The target is a glutathione S-transferase from Bacteroidota, possibly just one domain of it. The site is a mixed surface of helices, strands and loops, and the binder is an antibody Fv.

Target sequence: MNLIYHIVSAADWARQESQPSYEATSLQTEGFIHLSTKEQVAGTLSRYYQHVPDLLLLHVDTDKLTSDLRYELATNQEPFPHLYGPLNKEAVVQIDTLTGQSSL

Starting design: VH: EVQLVQSGAEVKKPGESLKISCKGSGYTFTDYNIGWVRQMPGKGLEWMGDIHPWFGLIYYSEKFKVQVTISADKSISTAYLQWSSLKASDTAMYYCARQLGNDVNAFAYWGQGTLVTVSS VL: DIVMTQTPLSLSVTPGQPASISCRSSQSLLDVIGKNYLHWYLQKPGQSPQLLIYEASKRFEGVPDRFSGSGSGTDFTLKISRVEAEDVGVYYCMQTRSEPATFGQGTKVEIK

The predicted pose of the binder on its target:
Amino acid sequence: MNLIYHIVSAADWARQESQPSYEATSLQTEGFIHLSTKEQVAGTLSRYYQHVPDLLLLHVDTDKLTSDLRYELATNQEPFPHLYGPLNKEAVVQIDTLTGQSSL
Amino acid sequence: EVQLVQSGAEVKKPGESLKISCKGSGYTFTDYNIGWVRQMPGKGLEWMGDIHPWFGLIYYSEKFKVQVTISADKSISTAYLQWSSLKASDTAMYYCARQLGNDVNAFAYWGQGTLVTVSS
Amino acid sequence: DIVMTQTPLSLSVTPGQPASISCRSSQSLLDVIGKNYLHWYLQKPGQSPQLLIYEASKRFEGVPDRFSGSGSGTDFTLKISRVEAEDVGVYYCMQTRSEPATFGQGTKVEIK
């Protein structure tokens, strides 16, 4: 089981509760959903989510994804997982409540 | 059974360094946050910060942010609380605690405490 | 920081009688999906804190059913239906809604 991770607000996740797939705003504006490897999660929180409350961390099993997953160069010339399409909820195998965003 | 075992009591002088430990067992150490809580003599409980060992995420109370360093060694399932230069006001009981679950951030499992005494 | 205010700070109870402890927060502990980030602990003399109630009203495993929690938002109550000798100690509420996590001042419960 190969895991990647997605950071989402609890409100956005709840808004899509009844749907079989989740769509981040970036799917509309950039064409893909941003995800992180295990090693990239801390950096992503520090760069984009400082002082942001009510975040969830989705654990995503890459073997269960139905949309096209690509690893593309982004921040620091580092490949980041990009999902070109909706995130099917069967691929979300765990959800964590993130704490402590104010001190990152 | 989830257990958190802390290092033994310490008697130190002002200006000395100290690193106390909290070893977790009975669960996958890297799956859960470990927090540190201070209790000064005769006082209540104060949250100091926590660490998620898998992601390396470390959160500090602003009060303690420059006073201590929180770290973990995943290879031996151990979290640490460290001072570079102790003060007499650091005299307290220090607890480590693990959150109940990934979606429940209450501290459910507690270490036995480490008494740190700093006096000249 | 979210300030947690407990009342009373001390409580002397006849064995077998009920006890009630109030905890107020300076800000709402309720999130957008209806979860209350309020937890109750007991610290018995010479021991580590132990979890009693999490998320305002959920009893942690092994905690006797004489302990119950209620409330939402900014006002929370811990009730002990019949106080026993083993219930003596200091009770703390704790919020984890917002950093820094904060505790109430504690309520010392004694048997008279």

All structures and changes in binding here come from computation, and none is measured at the bench. Numbering is sequential along each chain shown and follows no antibody scheme. Each candidate is made from, and compared with, the current lead, which at first is the starting design.

## Heavy-chain G56S

Does heavy-chain G56S, which adds a small side chain in CDR-H2, make a difference?

Prediction: Computed binding goes up. Neither glycine nor serine keeps a steady contact with the target, so the contacts do not explain the gain. Serine may restrain the loop between its interface neighbours. This candidate becomes the current lead.

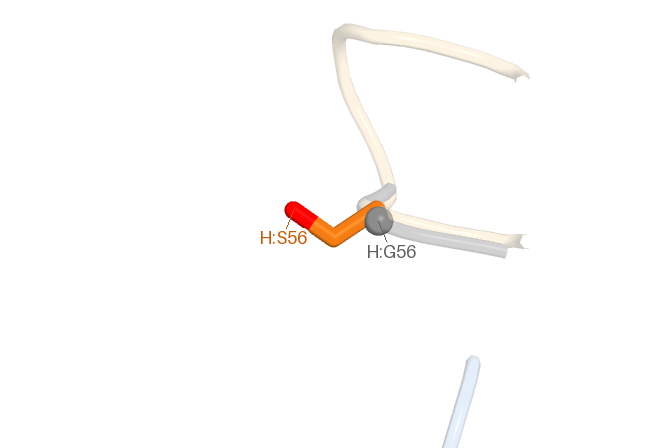
Heavy-chain G56S, with the old side chain gray and the new orange; target residues, blue in close-ups, are too distant to appear. Throughout, dashed lines are the polar contacts of just the one model drawn; a bond that most other predictions lack is treated as absent in the text.

## Light-chain I33L

What happens when light-chain I33L moves a side-chain branch in CDR-L1?

Prediction: The candidate is predicted to bind better. Leucine rests against target A10, just as isoleucine does. Its shape may suit this small, nonpolar helix residue better, although the contacts show no difference. The edit is carried forward.

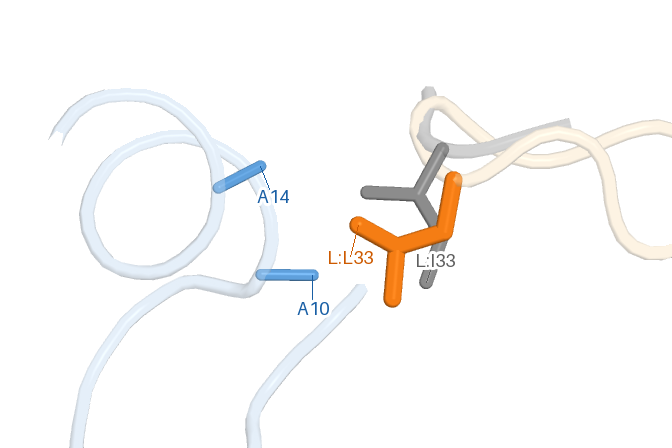
Light-chain I33L beside target A10 and A14.

## Heavy-chain N102Y

How does CDR-H3 respond to the aromatic ring of heavy-chain N102Y?

Prediction: The edit is predicted to be severely damaging. Asparagine lies against target D96, and its backbone hydrogen-bonds to that of target T97. With tyrosine, the complex cannot be modelled reliably. Perhaps the ring is too bulky for such a close approach to the strand.

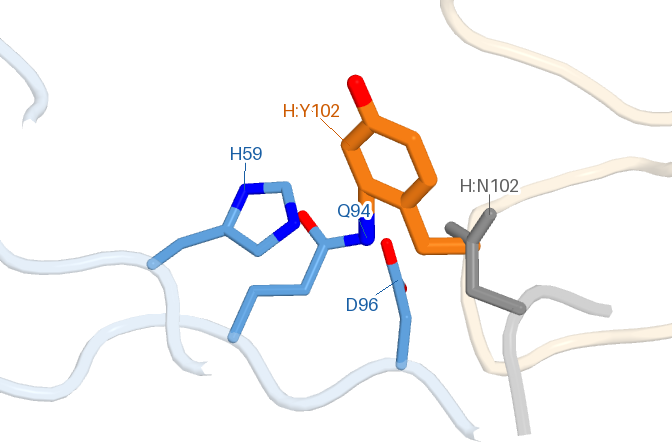
Heavy-chain N102Y with target H59, Q94 and D96.

## Light-chain D31R

What does reversing a CDR-L1 charge with light-chain D31R do?

Prediction: Computed binding goes down sharply. Aspartate only grazes target D54, and a positive charge might seem a better neighbour for that acid. Yet arginine leaves the antibody's placement uncertain, so the contacts cannot supply a cause.

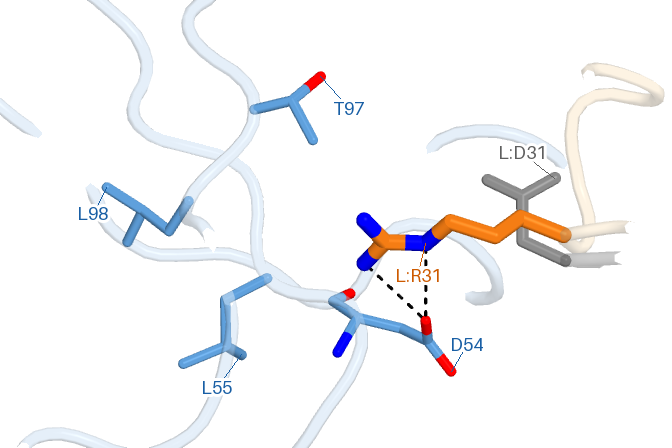
Light-chain D31R near target D54, L55, T97 and L98.

## Light-chain E99H

And if light-chain E99H trades an acid for histidine in CDR-L3?

Prediction: The edit is predicted to improve binding greatly. In the current lead, glutamate simply touches target G100. Histidine lies against target T99 and Q101, while its backbone hydrogen-bonds to the backbones of target G100 and S102. This pairing with the target's terminal loop plausibly outweighs a lost contact between heavy-chain Y59 and target G100. The candidate becomes the current lead.

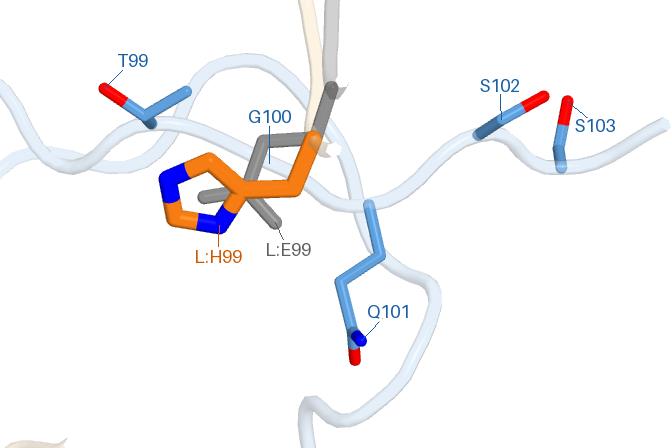
Light-chain E99H along target T99 to S103.

## Heavy-chain L57Y

What comes of enlarging a CDR-H2 side chain through heavy-chain L57Y?

Prediction: This candidate is predicted to bind far worse. Leucine sits against target A42 and L45; tyrosine keeps these and also reaches target V41 and L98. Touching more need not mean fitting better, and a rigid ring with a polar tip may suit this nonpolar patch poorly.

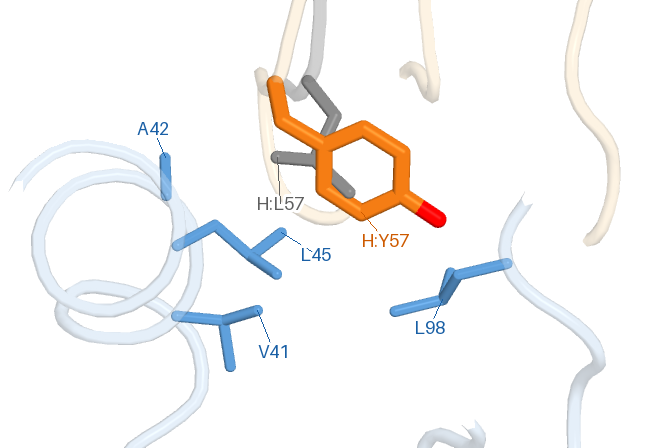
Heavy-chain L57Y with target V41, A42, L45 and L98.

## Light-chain S98Y

How does tyrosine fare in CDR-L3, as light-chain S98Y?

Prediction: The edit is predicted to be tolerated, with binding about unchanged. Serine brushes target T99 to S102, whereas tyrosine leans on target P53. Light-chain K35 gains a hydrogen bond to target T97, and light-chain R97 a backbone hydrogen bond with target G100. These bring no net advantage, so the current lead keeps serine.

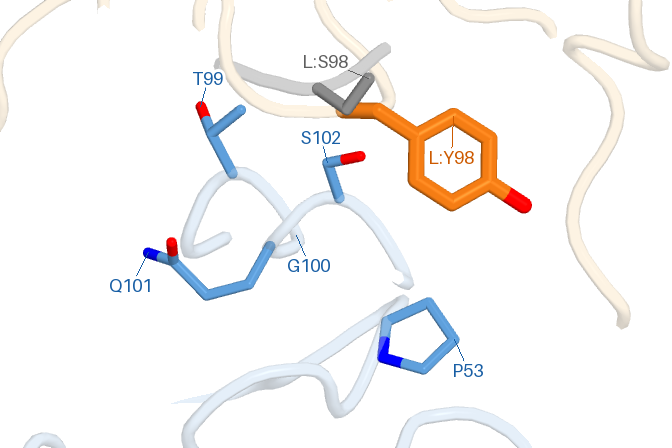
Light-chain S98Y with target P53 and T99 to S102.

## Light-chain H99I

What if light-chain H99I puts a branched hydrocarbon in CDR-L3?

Prediction: Computed binding goes down. Isoleucine touches target T99 and G100, but lacks histidine's contact with target Q101 and its backbone hydrogen bonds to target G100 and S102. Nonpolar contact apparently cannot replace that pairing.

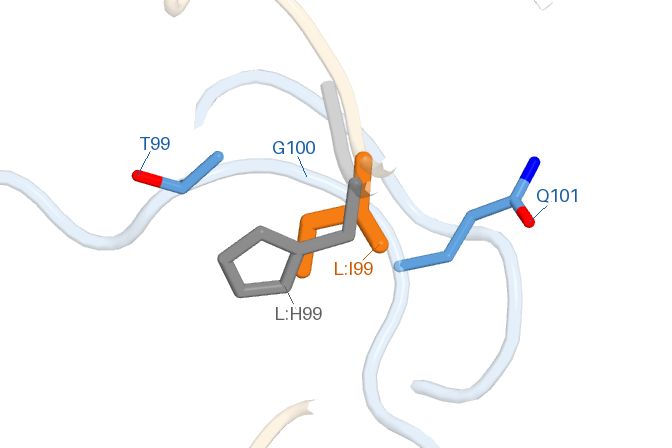
Light-chain H99I beside target T99, G100 and Q101.

## Heavy-chain F55W

Does ring size matter in CDR-H2, with heavy-chain F55W?

Prediction: The edit is computed to be highly unfavorable. Phenylalanine nestles among target Y5, K38, V41 and L57. Tryptophan leaves target Y5, reaches target A42 and hydrogen-bonds to the backbone of target K38. Meanwhile heavy-chain W54 loses its hydrogen bond to target Y5, heavy-chain Y59 parts from target Q101, and light-chain L33 picks up target A14 and L56. Such scattered changes suggest that the larger ring shifts the whole antibody.

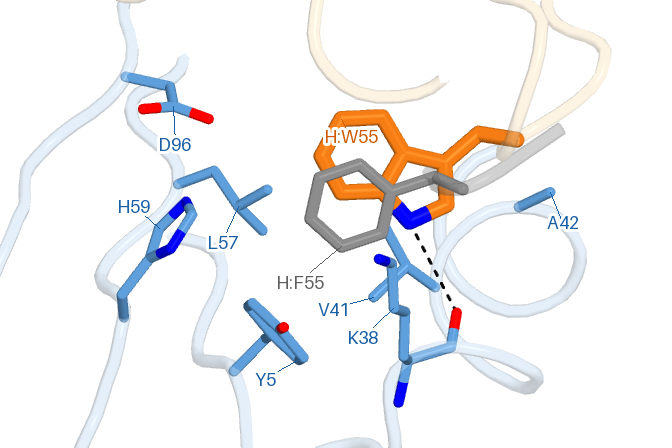
Heavy-chain F55W among target Y5, K38, V41, A42 and L57.

## Light-chain H99L

Where does leucine stand in CDR-L3, as light-chain H99L?

Prediction: The candidate is predicted to bind worse. Leucine contacts target T99, G100 and Q101 and keeps the backbone hydrogen bond with target G100. The bond to target S102 is missing, which may account for the decline.

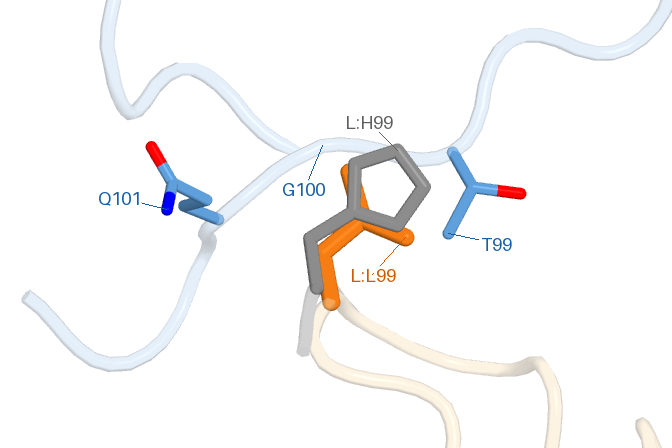
Light-chain H99L with target T99, G100 and Q101.

## Heavy-chain W54V

What follows when heavy-chain W54V shrinks a CDR-H2 side chain?

Prediction: The edit is predicted to impair binding severely. Valine still touches target K38 but cannot make tryptophan's hydrogen bond to target Y5. Heavy-chain K74 no longer sits near the like charge of target K38, yet any relief seems too small to compensate.

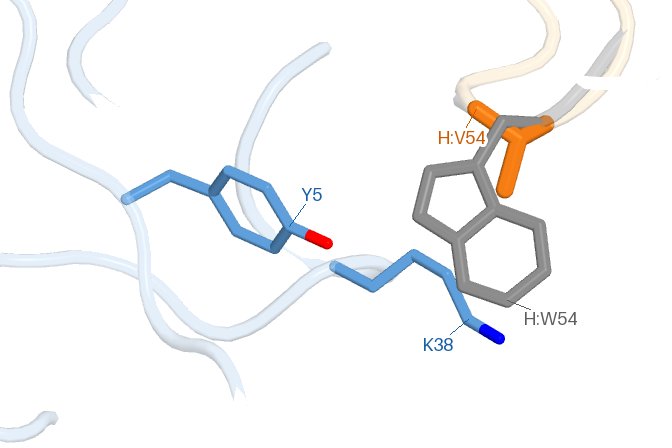
Heavy-chain W54V with target Y5 and K38.

## Light-chain S98G

What is the effect of removing a CDR-L3 side chain with light-chain S98G?

Prediction: Computed binding goes down steeply. Serine only skims the target's terminal loop, and glycine makes no lasting contact. Next door, light-chain H99 loses its contact with target T99 and its backbone hydrogen bond with target G100. Glycine's flexibility probably unsettles its neighbour.

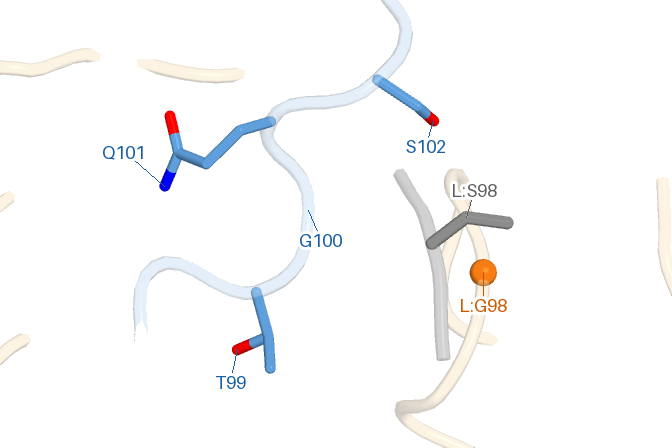
Light-chain S98G near target T99 to S102.

## Light-chain H99F

How does one ring compare with another in CDR-L3, with light-chain H99F?

Prediction: This candidate is predicted to bind much worse. Phenylalanine touches only target G100, giving up the backbone hydrogen bonds and the contacts with target T99 and Q101. Histidine's smaller, polar ring seems better matched to this polar loop.

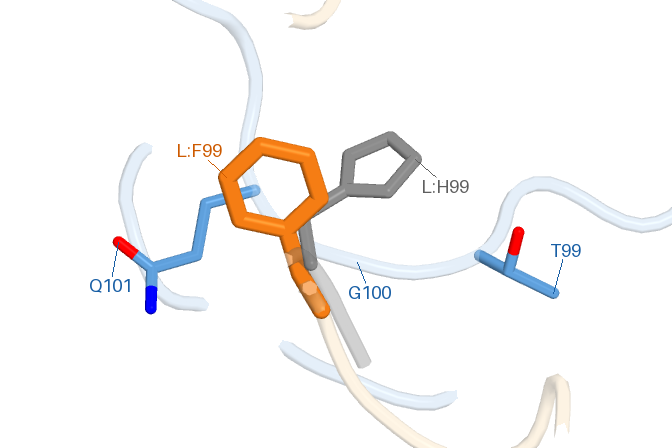
Light-chain H99F beside target T99, G100 and Q101.

## Light-chain R97S

What does light-chain R97S do by taking a positive charge out of CDR-L3?

Prediction: It is predicted to be very damaging. Arginine forms a salt bridge with target D54, which short, neutral serine cannot reproduce. No dependable arrangement of the complex emerges, so the lost bridge is a likely cause but an inferred one.

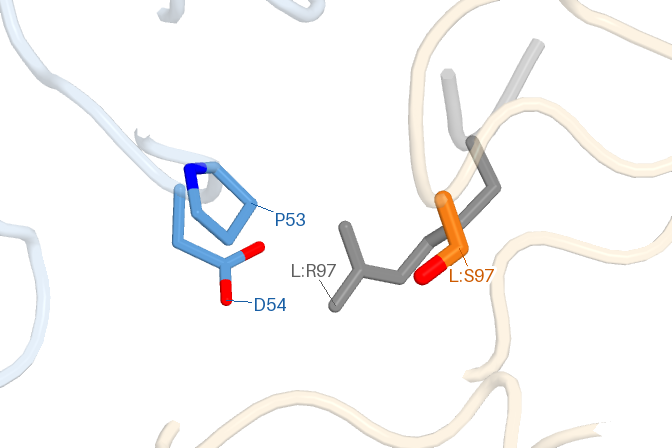
Light-chain R97S with target P53 and D54.

## Heavy-chain W54I

And isoleucine in CDR-H2, as heavy-chain W54I?

Prediction: The edit is computed to be unfavorable, though less so than valine. Again the contact with target K38 survives, heavy-chain K74 moves away from that charge, and the hydrogen bond to target Y5 disappears. Isoleucine's extra bulk may soften the loss.

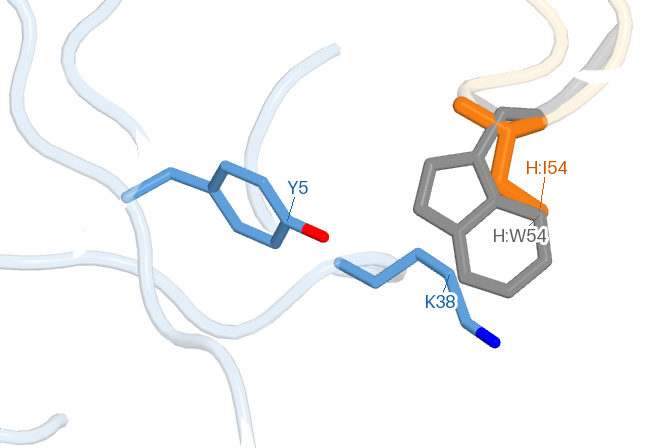
Heavy-chain W54I with target Y5 and K38.

## Light-chain V32E

How does CDR-L1 take the added acid of light-chain V32E?

Prediction: The edit is predicted to impair binding. Valine lies against target A11 and D54, while glutamate keeps only target A11. Repulsion between the acids is a reasonable explanation.

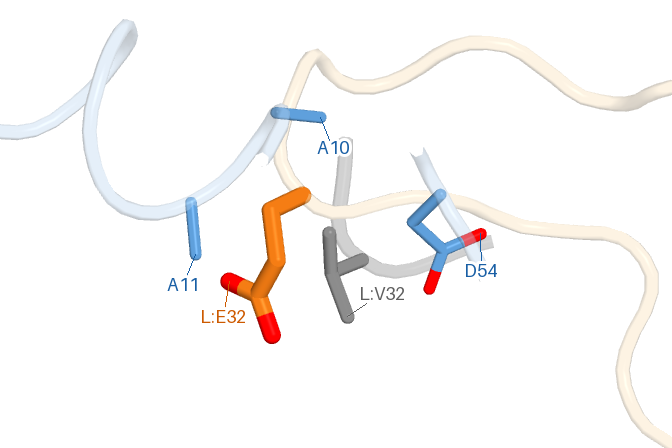
Light-chain V32E near target A10, A11 and D54.

## Heavy-chain D103P

What happens when heavy-chain D103P constrains the CDR-H3 backbone?

Prediction: Computed binding goes down by a wide margin. Aspartate and proline alike make only glancing contact with target T97, but neighbouring heavy-chain N102 loses its backbone hydrogen bond to that residue. Proline probably bends the loop out of its pairing shape.

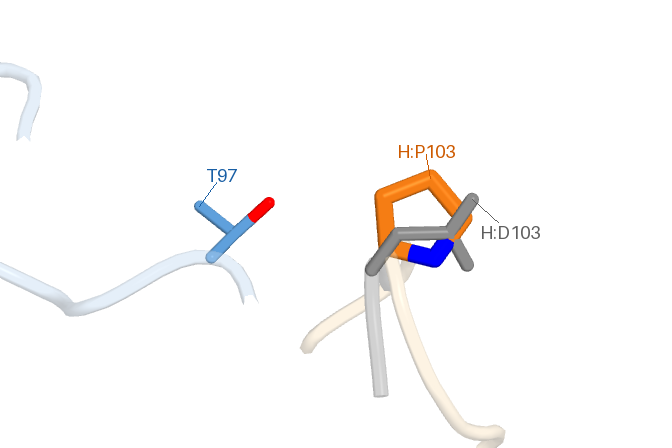
Heavy-chain D103P beside target T97.

## What the target wants

The best design overall carries heavy-chain G56S, light-chain I33L and light-chain E99H. It is predicted to bind far better than the start, and its interface is modelled with confidence.

Final design: VH: EVQLVQSGAEVKKPGESLKISCKGSGYTFTDYNIGWVRQMPGKGLEWMGDIHPWFSLIYYSEKFKVQVTISADKSISTAYLQWSSLKASDTAMYYCARQLGNDVNAFAYWGQGTLVTVSS VL: DIVMTQTPLSLSVTPGQPASISCRSSQSLLDVLGKNYLHWYLQKPGQSPQLLIYEASKRFEGVPDRFSGSGSGTDFTLKISRVEAEDVGVYYCMQTRSHPATFGQGTKVEIK

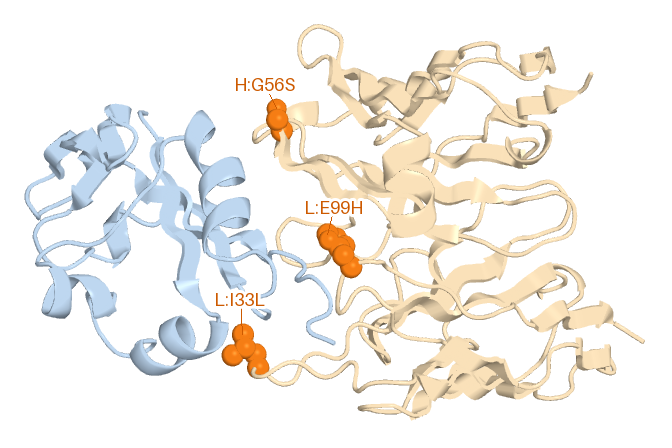
The whole final complex, with the target pale blue, the binder pale orange and side chains that differ from the start as orange spheres.

In CDR-H2, the predictions favor a hydrogen-bonding ring at heavy-chain W54, facing target Y5, and closely sized nonpolar side chains at heavy-chain F55 and L57, against the target helix. Serine is preferred to glycine at heavy-chain position 56. Across the interface, they favor nonpolar light-chain V32 and L33 against target A11 and A10, and positive light-chain R97 opposite target D54.

They also favor backbone pairing, carried by compact, polar residues: heavy-chain N102 with target T97, and light-chain H99 with target G100 and S102. They argue against glycine at light-chain position 98 and proline at heavy-chain position 103, which flank those pairings. Also disfavored are bulkier rings at heavy-chain positions 55, 57 and 102, arginine at light-chain position 31, an acid at light-chain position 32, and purely nonpolar side chains at light-chain position 99.